Q: A loop glutamate, ringed by binder residues, marks this site on GP46 from Alteromonadales.

The target is: MNIQPETVTRDQHGFWTHSQLPYWDEGTTWADATKWFTAQNLALHLDQFEDSAPEELQDAWFEQGECNCSQWQPSCHAHGAFLISIHDTEDGPIAMFAAPITTDKAL

The starting 69-residue minibinder is: HRRAVLSEARSVEHMRRVKEIHQDVYRNRGGMSKREIRAEASRRILEAAADYGLYRLSPFARPRRRLLQ

The two are predicted to dock like this:
Amino acid sequence: MNIQPETVTRDQHGFWTHSQLPYWDEGTTWADATKWFTAQNLALHLDQFEDSAPEELQDAWFEQGECNCSQWQPSCHAHGAFLISIHDTEDGPIAMFAAPITTDKAL
Amino acid sequence: HRRAVLSEARSVEHMRRVKEIHQDVYRNRGGMSKREIRAEASRRILEAAADYGLYRLSPFARPRRRLLQ
């Protein structure tokens, strides 16, 4: 039941999805997704291509219509974080990370 | 679940429109900041999504690979 880190193998577009990530439809909310993570004592973290990719990559993607984000290296600095997916959205690619929630205090 | 779920064909068409919107806004950006570019693209995407009864597609829904062709 609890999702674990898995070897990341990005496809020809630079996308990857963890094998245990559930299917979520076009109407899935933040609340829906975060409940799935918090039920496993995990916090969801996002890195957005439009925020963190080098400007040259952003221009290629958005202005030029590039369909390959393989040179984008998303990151998450939360302790124990591991990648869940890299996938396209209406605002460009995002990377989802899961990180353990600390047990003693939520400040 | 009361939210609309797009057919595969409509989902592919919508993502093509989204890509075209981003390219058009970028090409015509003039002196717009990145925040302004994103806001204009978002406005047009909302208009395009209105055809399906949605404001925006969930960022948690992963496009099928055909959506990128």

How are changes to the binder judged?

A: Structures and binding outcomes alike are computed, not measured in the lab.

Q: Does the binder bind better with H22K and F60I? Helical H22 touches target F62 and hydrogen-bonds to the backbone of that glutamate, E90. Loop residue F60 nestles among target W24, W30, A33, L44 and M96.

A: No, predicted binding is far worse, and no reliable pose emerges. Isoleucine may underfill the hydrophobic pocket, but either change could be responsible.

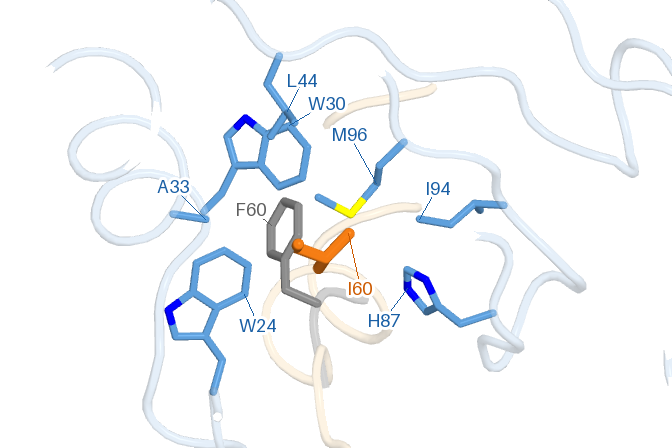
F60I near target W24, W30 and M96, with the old side chain gray, the new one orange and target residues blue. Each close-up shows one of several predicted models, with close polar atoms joined by dashes; some don't hold up in repeat predictions, and the text doesn't count them.

Q: Does Q23N gain or lose affinity? Q23, in the first helix, rests against target G65.

A: It loses a great deal of predicted affinity and cannot be placed with confidence. Asparagine keeps the amide but is shorter, so reach may matter.

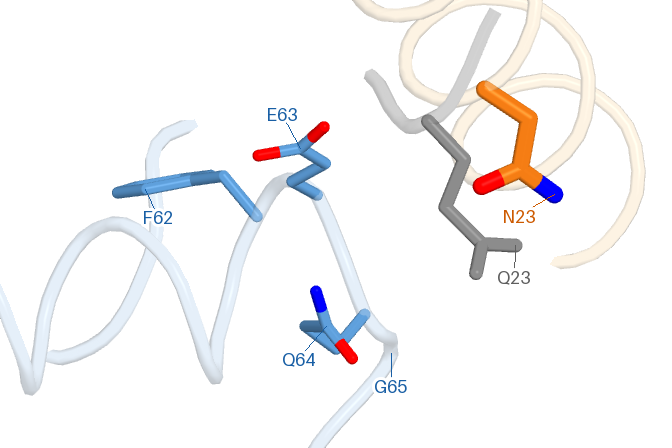
Q23N beside target F62, E63 and G65.

Q: True or false: S11Y changes binding very little. S11, in the same helix, only grazes target E26.

A: False; predicted binding improves, and S11Y is carried forward. Tyrosine also just grazes E26, so its own contacts don't explain the gain. The benefit may be indirect, as binder K19 now bonds to the target's W61 backbone and touches C67.

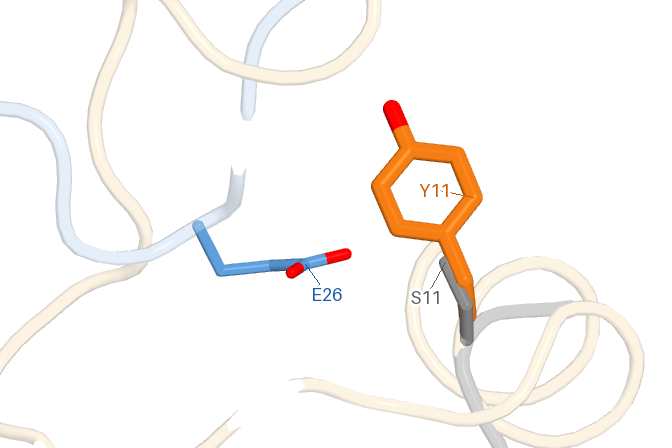
S11Y beside target E26.

Q: How do H14F and K19R look? H14 hydrogen-bonds to target E90, and K19 to the backbone of target W61 and E66.

A: Poor; modelled binding falls far below the best design so far, with no dependable pose. Phenylalanine cannot make histidine's hydrogen bond, and arginine is bulkier than lysine; either might hurt.

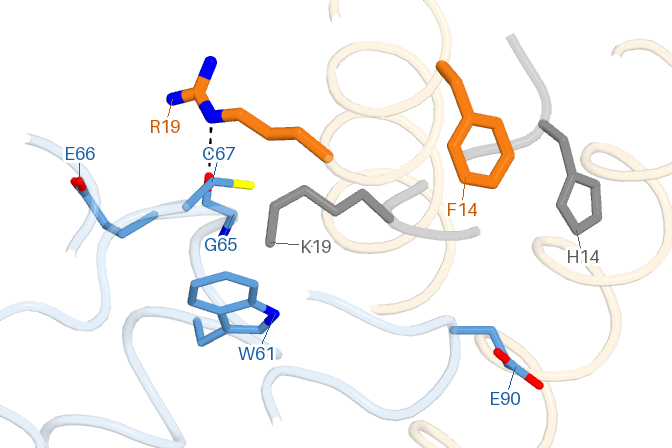
K19R and H14F with target W61, E66 and E90.

Q: With R2H and R27A, does the binder become less sticky? R2 skims target D25, G27 and T28, while R27 brushes target E63.

A: Yes, far less sticky in the prediction, and its placement is uncertain. Such light contacts hardly explain that, though losing positive charge near an acidic surface may contribute.

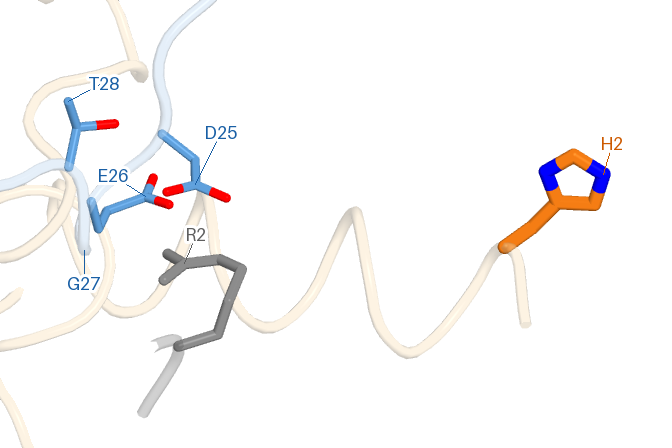
R2H near target D25, G27 and T28.

Q: Does K19R alone bind better? It replaces the lysine lying against target G65 and C67.

A: No, it is predicted to bind far worse, without a settled pose. Lysine's compact tip probably suits the nearby backbone carbonyls better than a broad guanidinium. This could account for the earlier paired loss, leaving H14F's effect unknown.

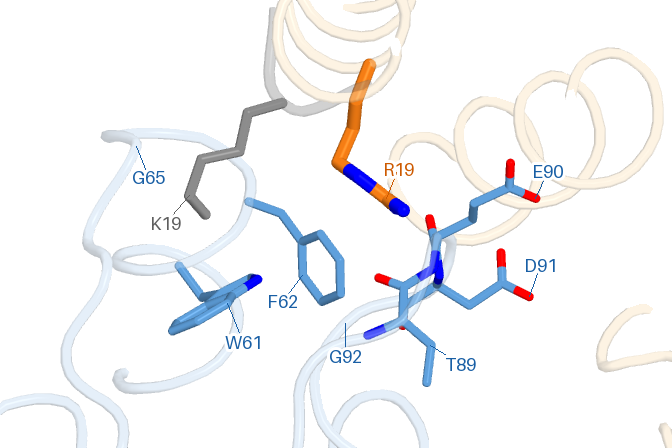
K19R among target W61, F62, G65 and E90.

Q: Does R29E gain or lose affinity? R29, in the loop between the helices, forms a salt bridge with target E63.

A: Computed affinity drops sharply, and no clear binding arrangement remains. Reversing the charge probably turns attraction into repulsion.

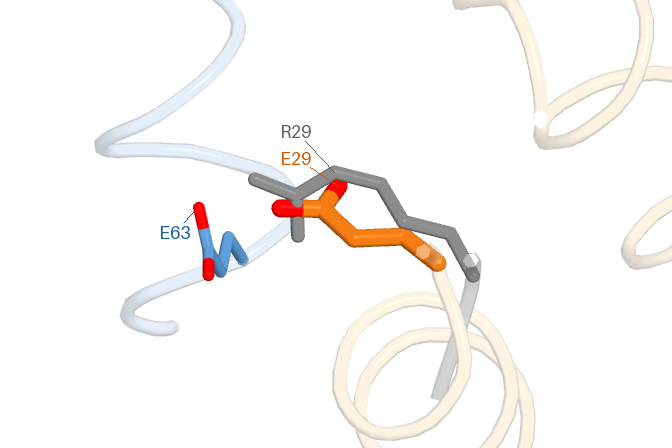
R29E beside target E63.

Q: True or false: R2M, at the loop position skimming target D25, G27 and T28, changes binding very little.

A: True, as modelled, and it is not kept. Methionine makes no lasting contact, and binder K19 leaves target C67. R2 seems dispensable, which casts suspicion on R27A in the earlier pair without clearing R2H.

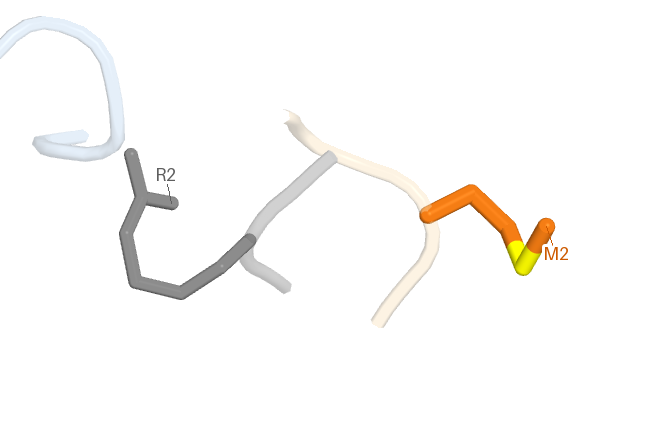
R2M, with no target residue close enough to draw.

Q: How does S58A look? This loop serine pairs backbones with target E26, touches G27 and T28, and hydrogen-bonds to T28's backbone.

A: Poor; predicted binding deteriorates severely, leaving no trustworthy pose. Alanine lacks the hydroxyl, which probably helps pin the loop to the target.

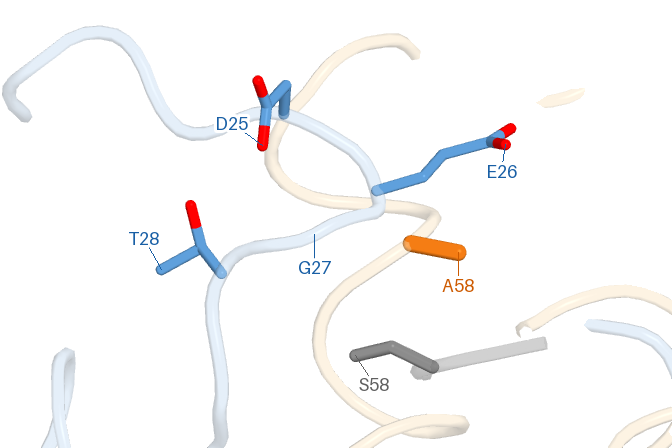
S58A beside target E26, G27 and T28.

Q: Do M15S and R65G make the binder less sticky? Helical M15 lies against target T89 and E90; R65, in the tail, pairs with target D88.

A: Yes, it is expected to be less sticky. Neither replacement holds a contact, and binder K19 loses its backbone bonds, although binder R64 gains a salt bridge to target E26. Lost packing or lost charge could be the cause.

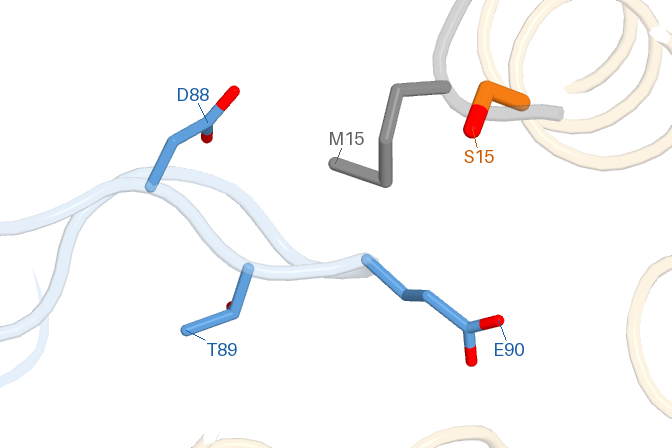
M15S near target D88, T89 and E90.

Q: Is binding better with L57H? Loop residue L57 touches target E26 and E90, and its backbone bonds to E90.

A: No, the prediction is worse. Histidine merely brushes E26, and binder S58 slips off target G27. A rigid ring may fit here less well than an aliphatic chain.

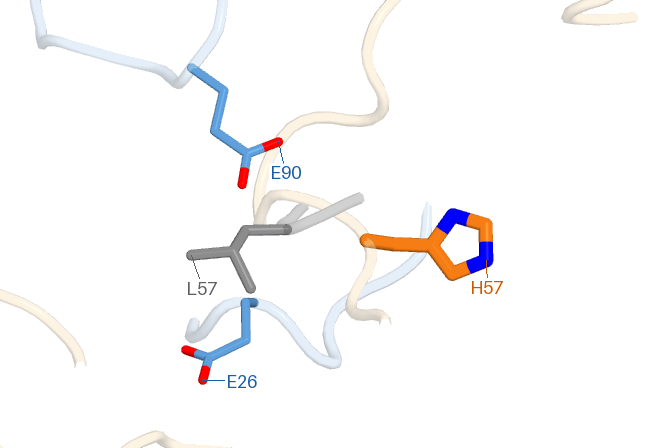
L57H with target E26 and E90.

Q: Do R29K and I45V gain or lose affinity? R29 bridges to target E63; I45, in the second helix, touches target E90.

A: They lose predicted affinity. Valine still meets E90, but lysine scarcely reaches E63. The missing salt bridge is a plausible cause, though neither change is isolated.

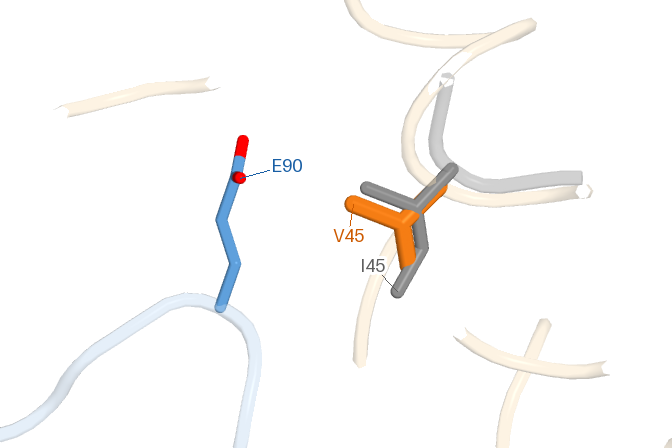
I45V beside target E90.

Q: True or false: Y11F with A61L changes binding very little. Y11 grazes target E26, and loop residue A61 rests on it.

A: False; computed binding deteriorates greatly, and the pose shifts. F11 has no stable contact, while L61 meets target W30 and bonds through its backbone to target H87. Leucine's bulk may displace the loop, but tyrosine's lost hydroxyl could also matter.

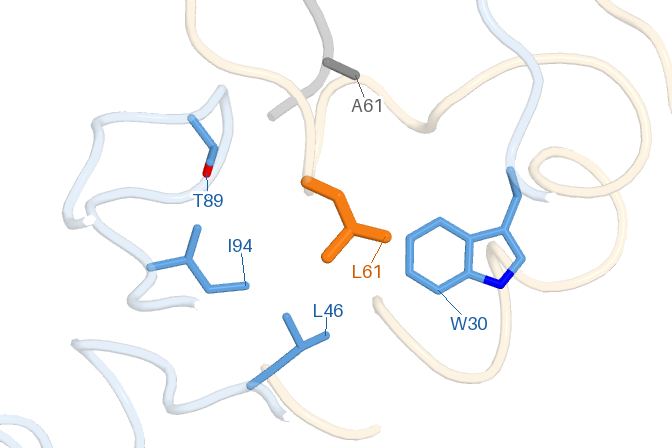
A61L near target W30, L46, T89 and I94.

Q: How does Q23H look? Q23 now bonds to the backbone of target F62 and E63, besides touching G65.

A: Poor; modelled binding weakens. Histidine keeps those bonds but leaves G65, and binder K19 loses target W61 and C67. Together with Q23N, this suggests that glutamine's length and shape matter.

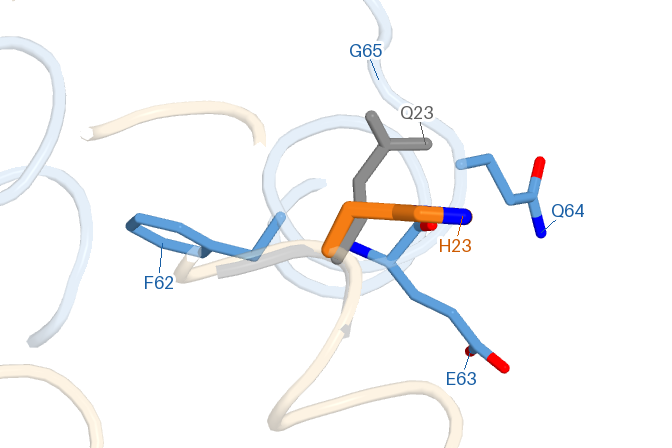
Q23H beside target F62, E63 and G65.

Q: Is the binder less sticky with R56H? This loop arginine forms salt bridges with target E90 and D91.

A: Yes, less sticky by prediction. Histidine finds no steady partner, probably because it is too short and mostly uncharged.

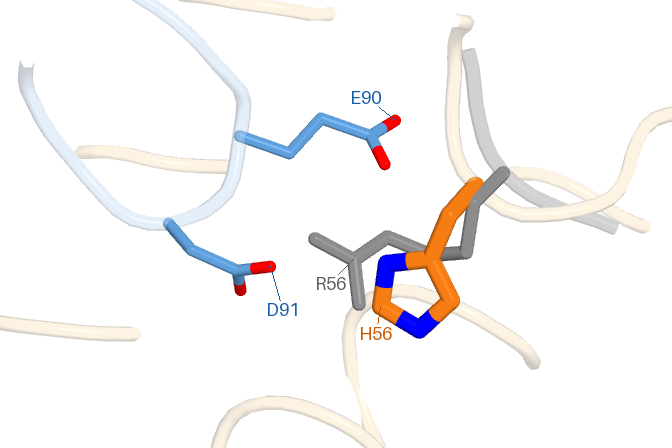
R56H near target E90 and D91.

Q: Does it bind better with P63S? This tail proline sits against target T17 and H87.

A: No, predicted binding is about the same, so proline stays. Serine still touches H87, and its backbone bonds to T17. Small gains elsewhere may offset binder K19's lost bond to target W61.

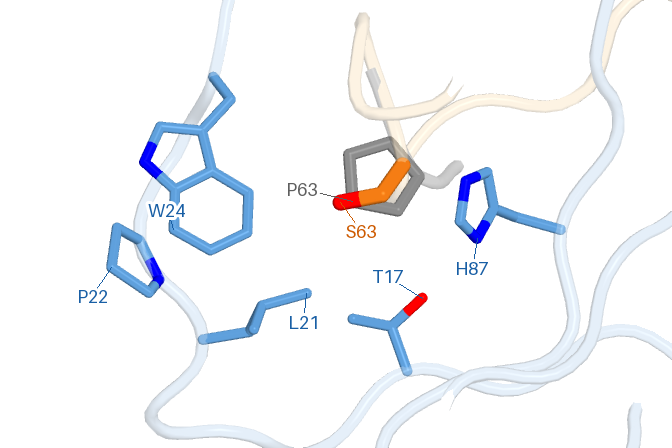
P63S near target T17, L21 and H87.

Q: Do L57K and L67A gain or lose affinity? L57 contacts target E26 and E90, while tail residue L67 has no regular partner.

A: They gain predicted affinity, and both are kept. K57 lies along target E90 and D91, forming a salt bridge with D91, while A67 stays free. Binder R56 lets go of E90 as binder S58's backbone bonds to it. A flexible cation beside this acidic loop is the likelier cause, though L67A may contribute.

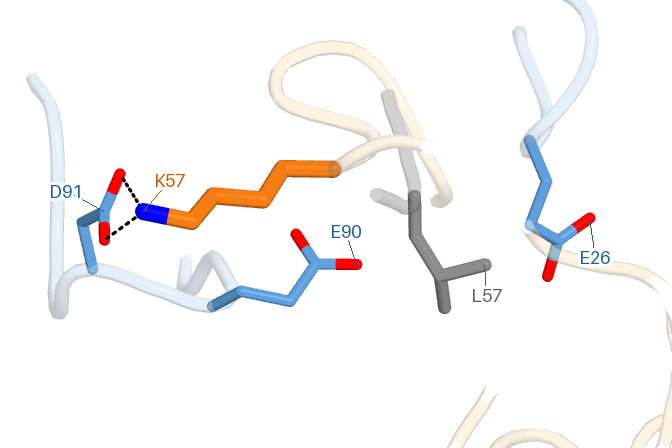
L57K with target E26, E90 and D91.

Q: True or false: R62M changes binding very little. Loop residue R62 hydrogen-bonds to target Y23, pairs backbones with W24 and forms a salt bridge with E26.

A: False; modelled binding deteriorates. Methionine settles against target L21, W24 and H87, but that packing apparently cannot replace the polar bonds.

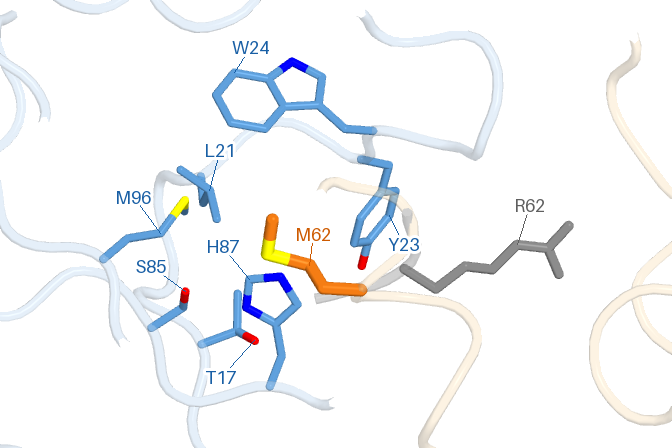
R62M among target L21, Y23, W24 and H87.

Q: Which design comes out best overall?

A: The one carrying S11Y, L57K and L67A. It is predicted to bind far better than the start, with a confidently modelled interface.

Its sequence is: HRRAVLSEARYVEHMRRVKEIHQDVYRNRGGMSKREIRAEASRRILEAAADYGLYRKSPFARPRRRALQ

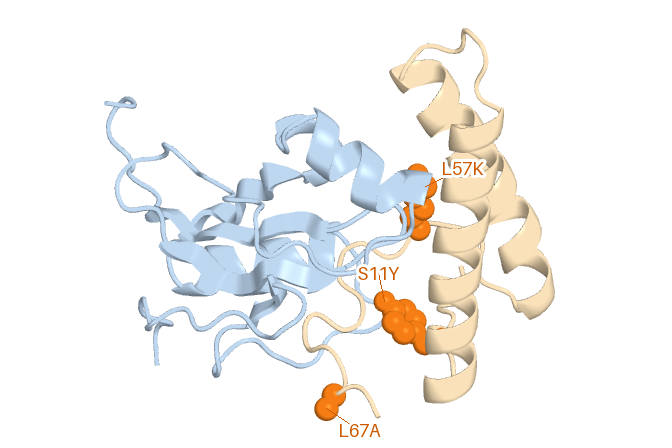
The final complex, with the target pale blue, the binder pale orange and the S11Y, L57K and L67A side chains as orange spheres.

Q: What does this target want from a binder?

A: The predictions favor long, positive side chains facing its acidic patches: binder R29 at target E63, R56 and K57 by the target's E90 and D91 loop, and R62 at target E26. Binder R3, K34 and R38 also form salt bridges, though no round tests them.

On the binder's first helix, they favor tyrosine at 11, lysine at 19 and glutamine at 23. The latter two bond to the target's backbone, where even close substitutes fare badly.

In the binder's long loop, F60 fills the hydrophobic pocket and small A61 sits beside it, although both are only changed in pairs. Serine is favored over alanine at 58, even though its bond to target T28 is absent from the final model. Binder positions 2, 63 and 67 look more tolerant.

The predictions argue against an acid at binder position 29, histidine at 23, 56 or 57, and trading R62's polar bonds for hydrophobic packing.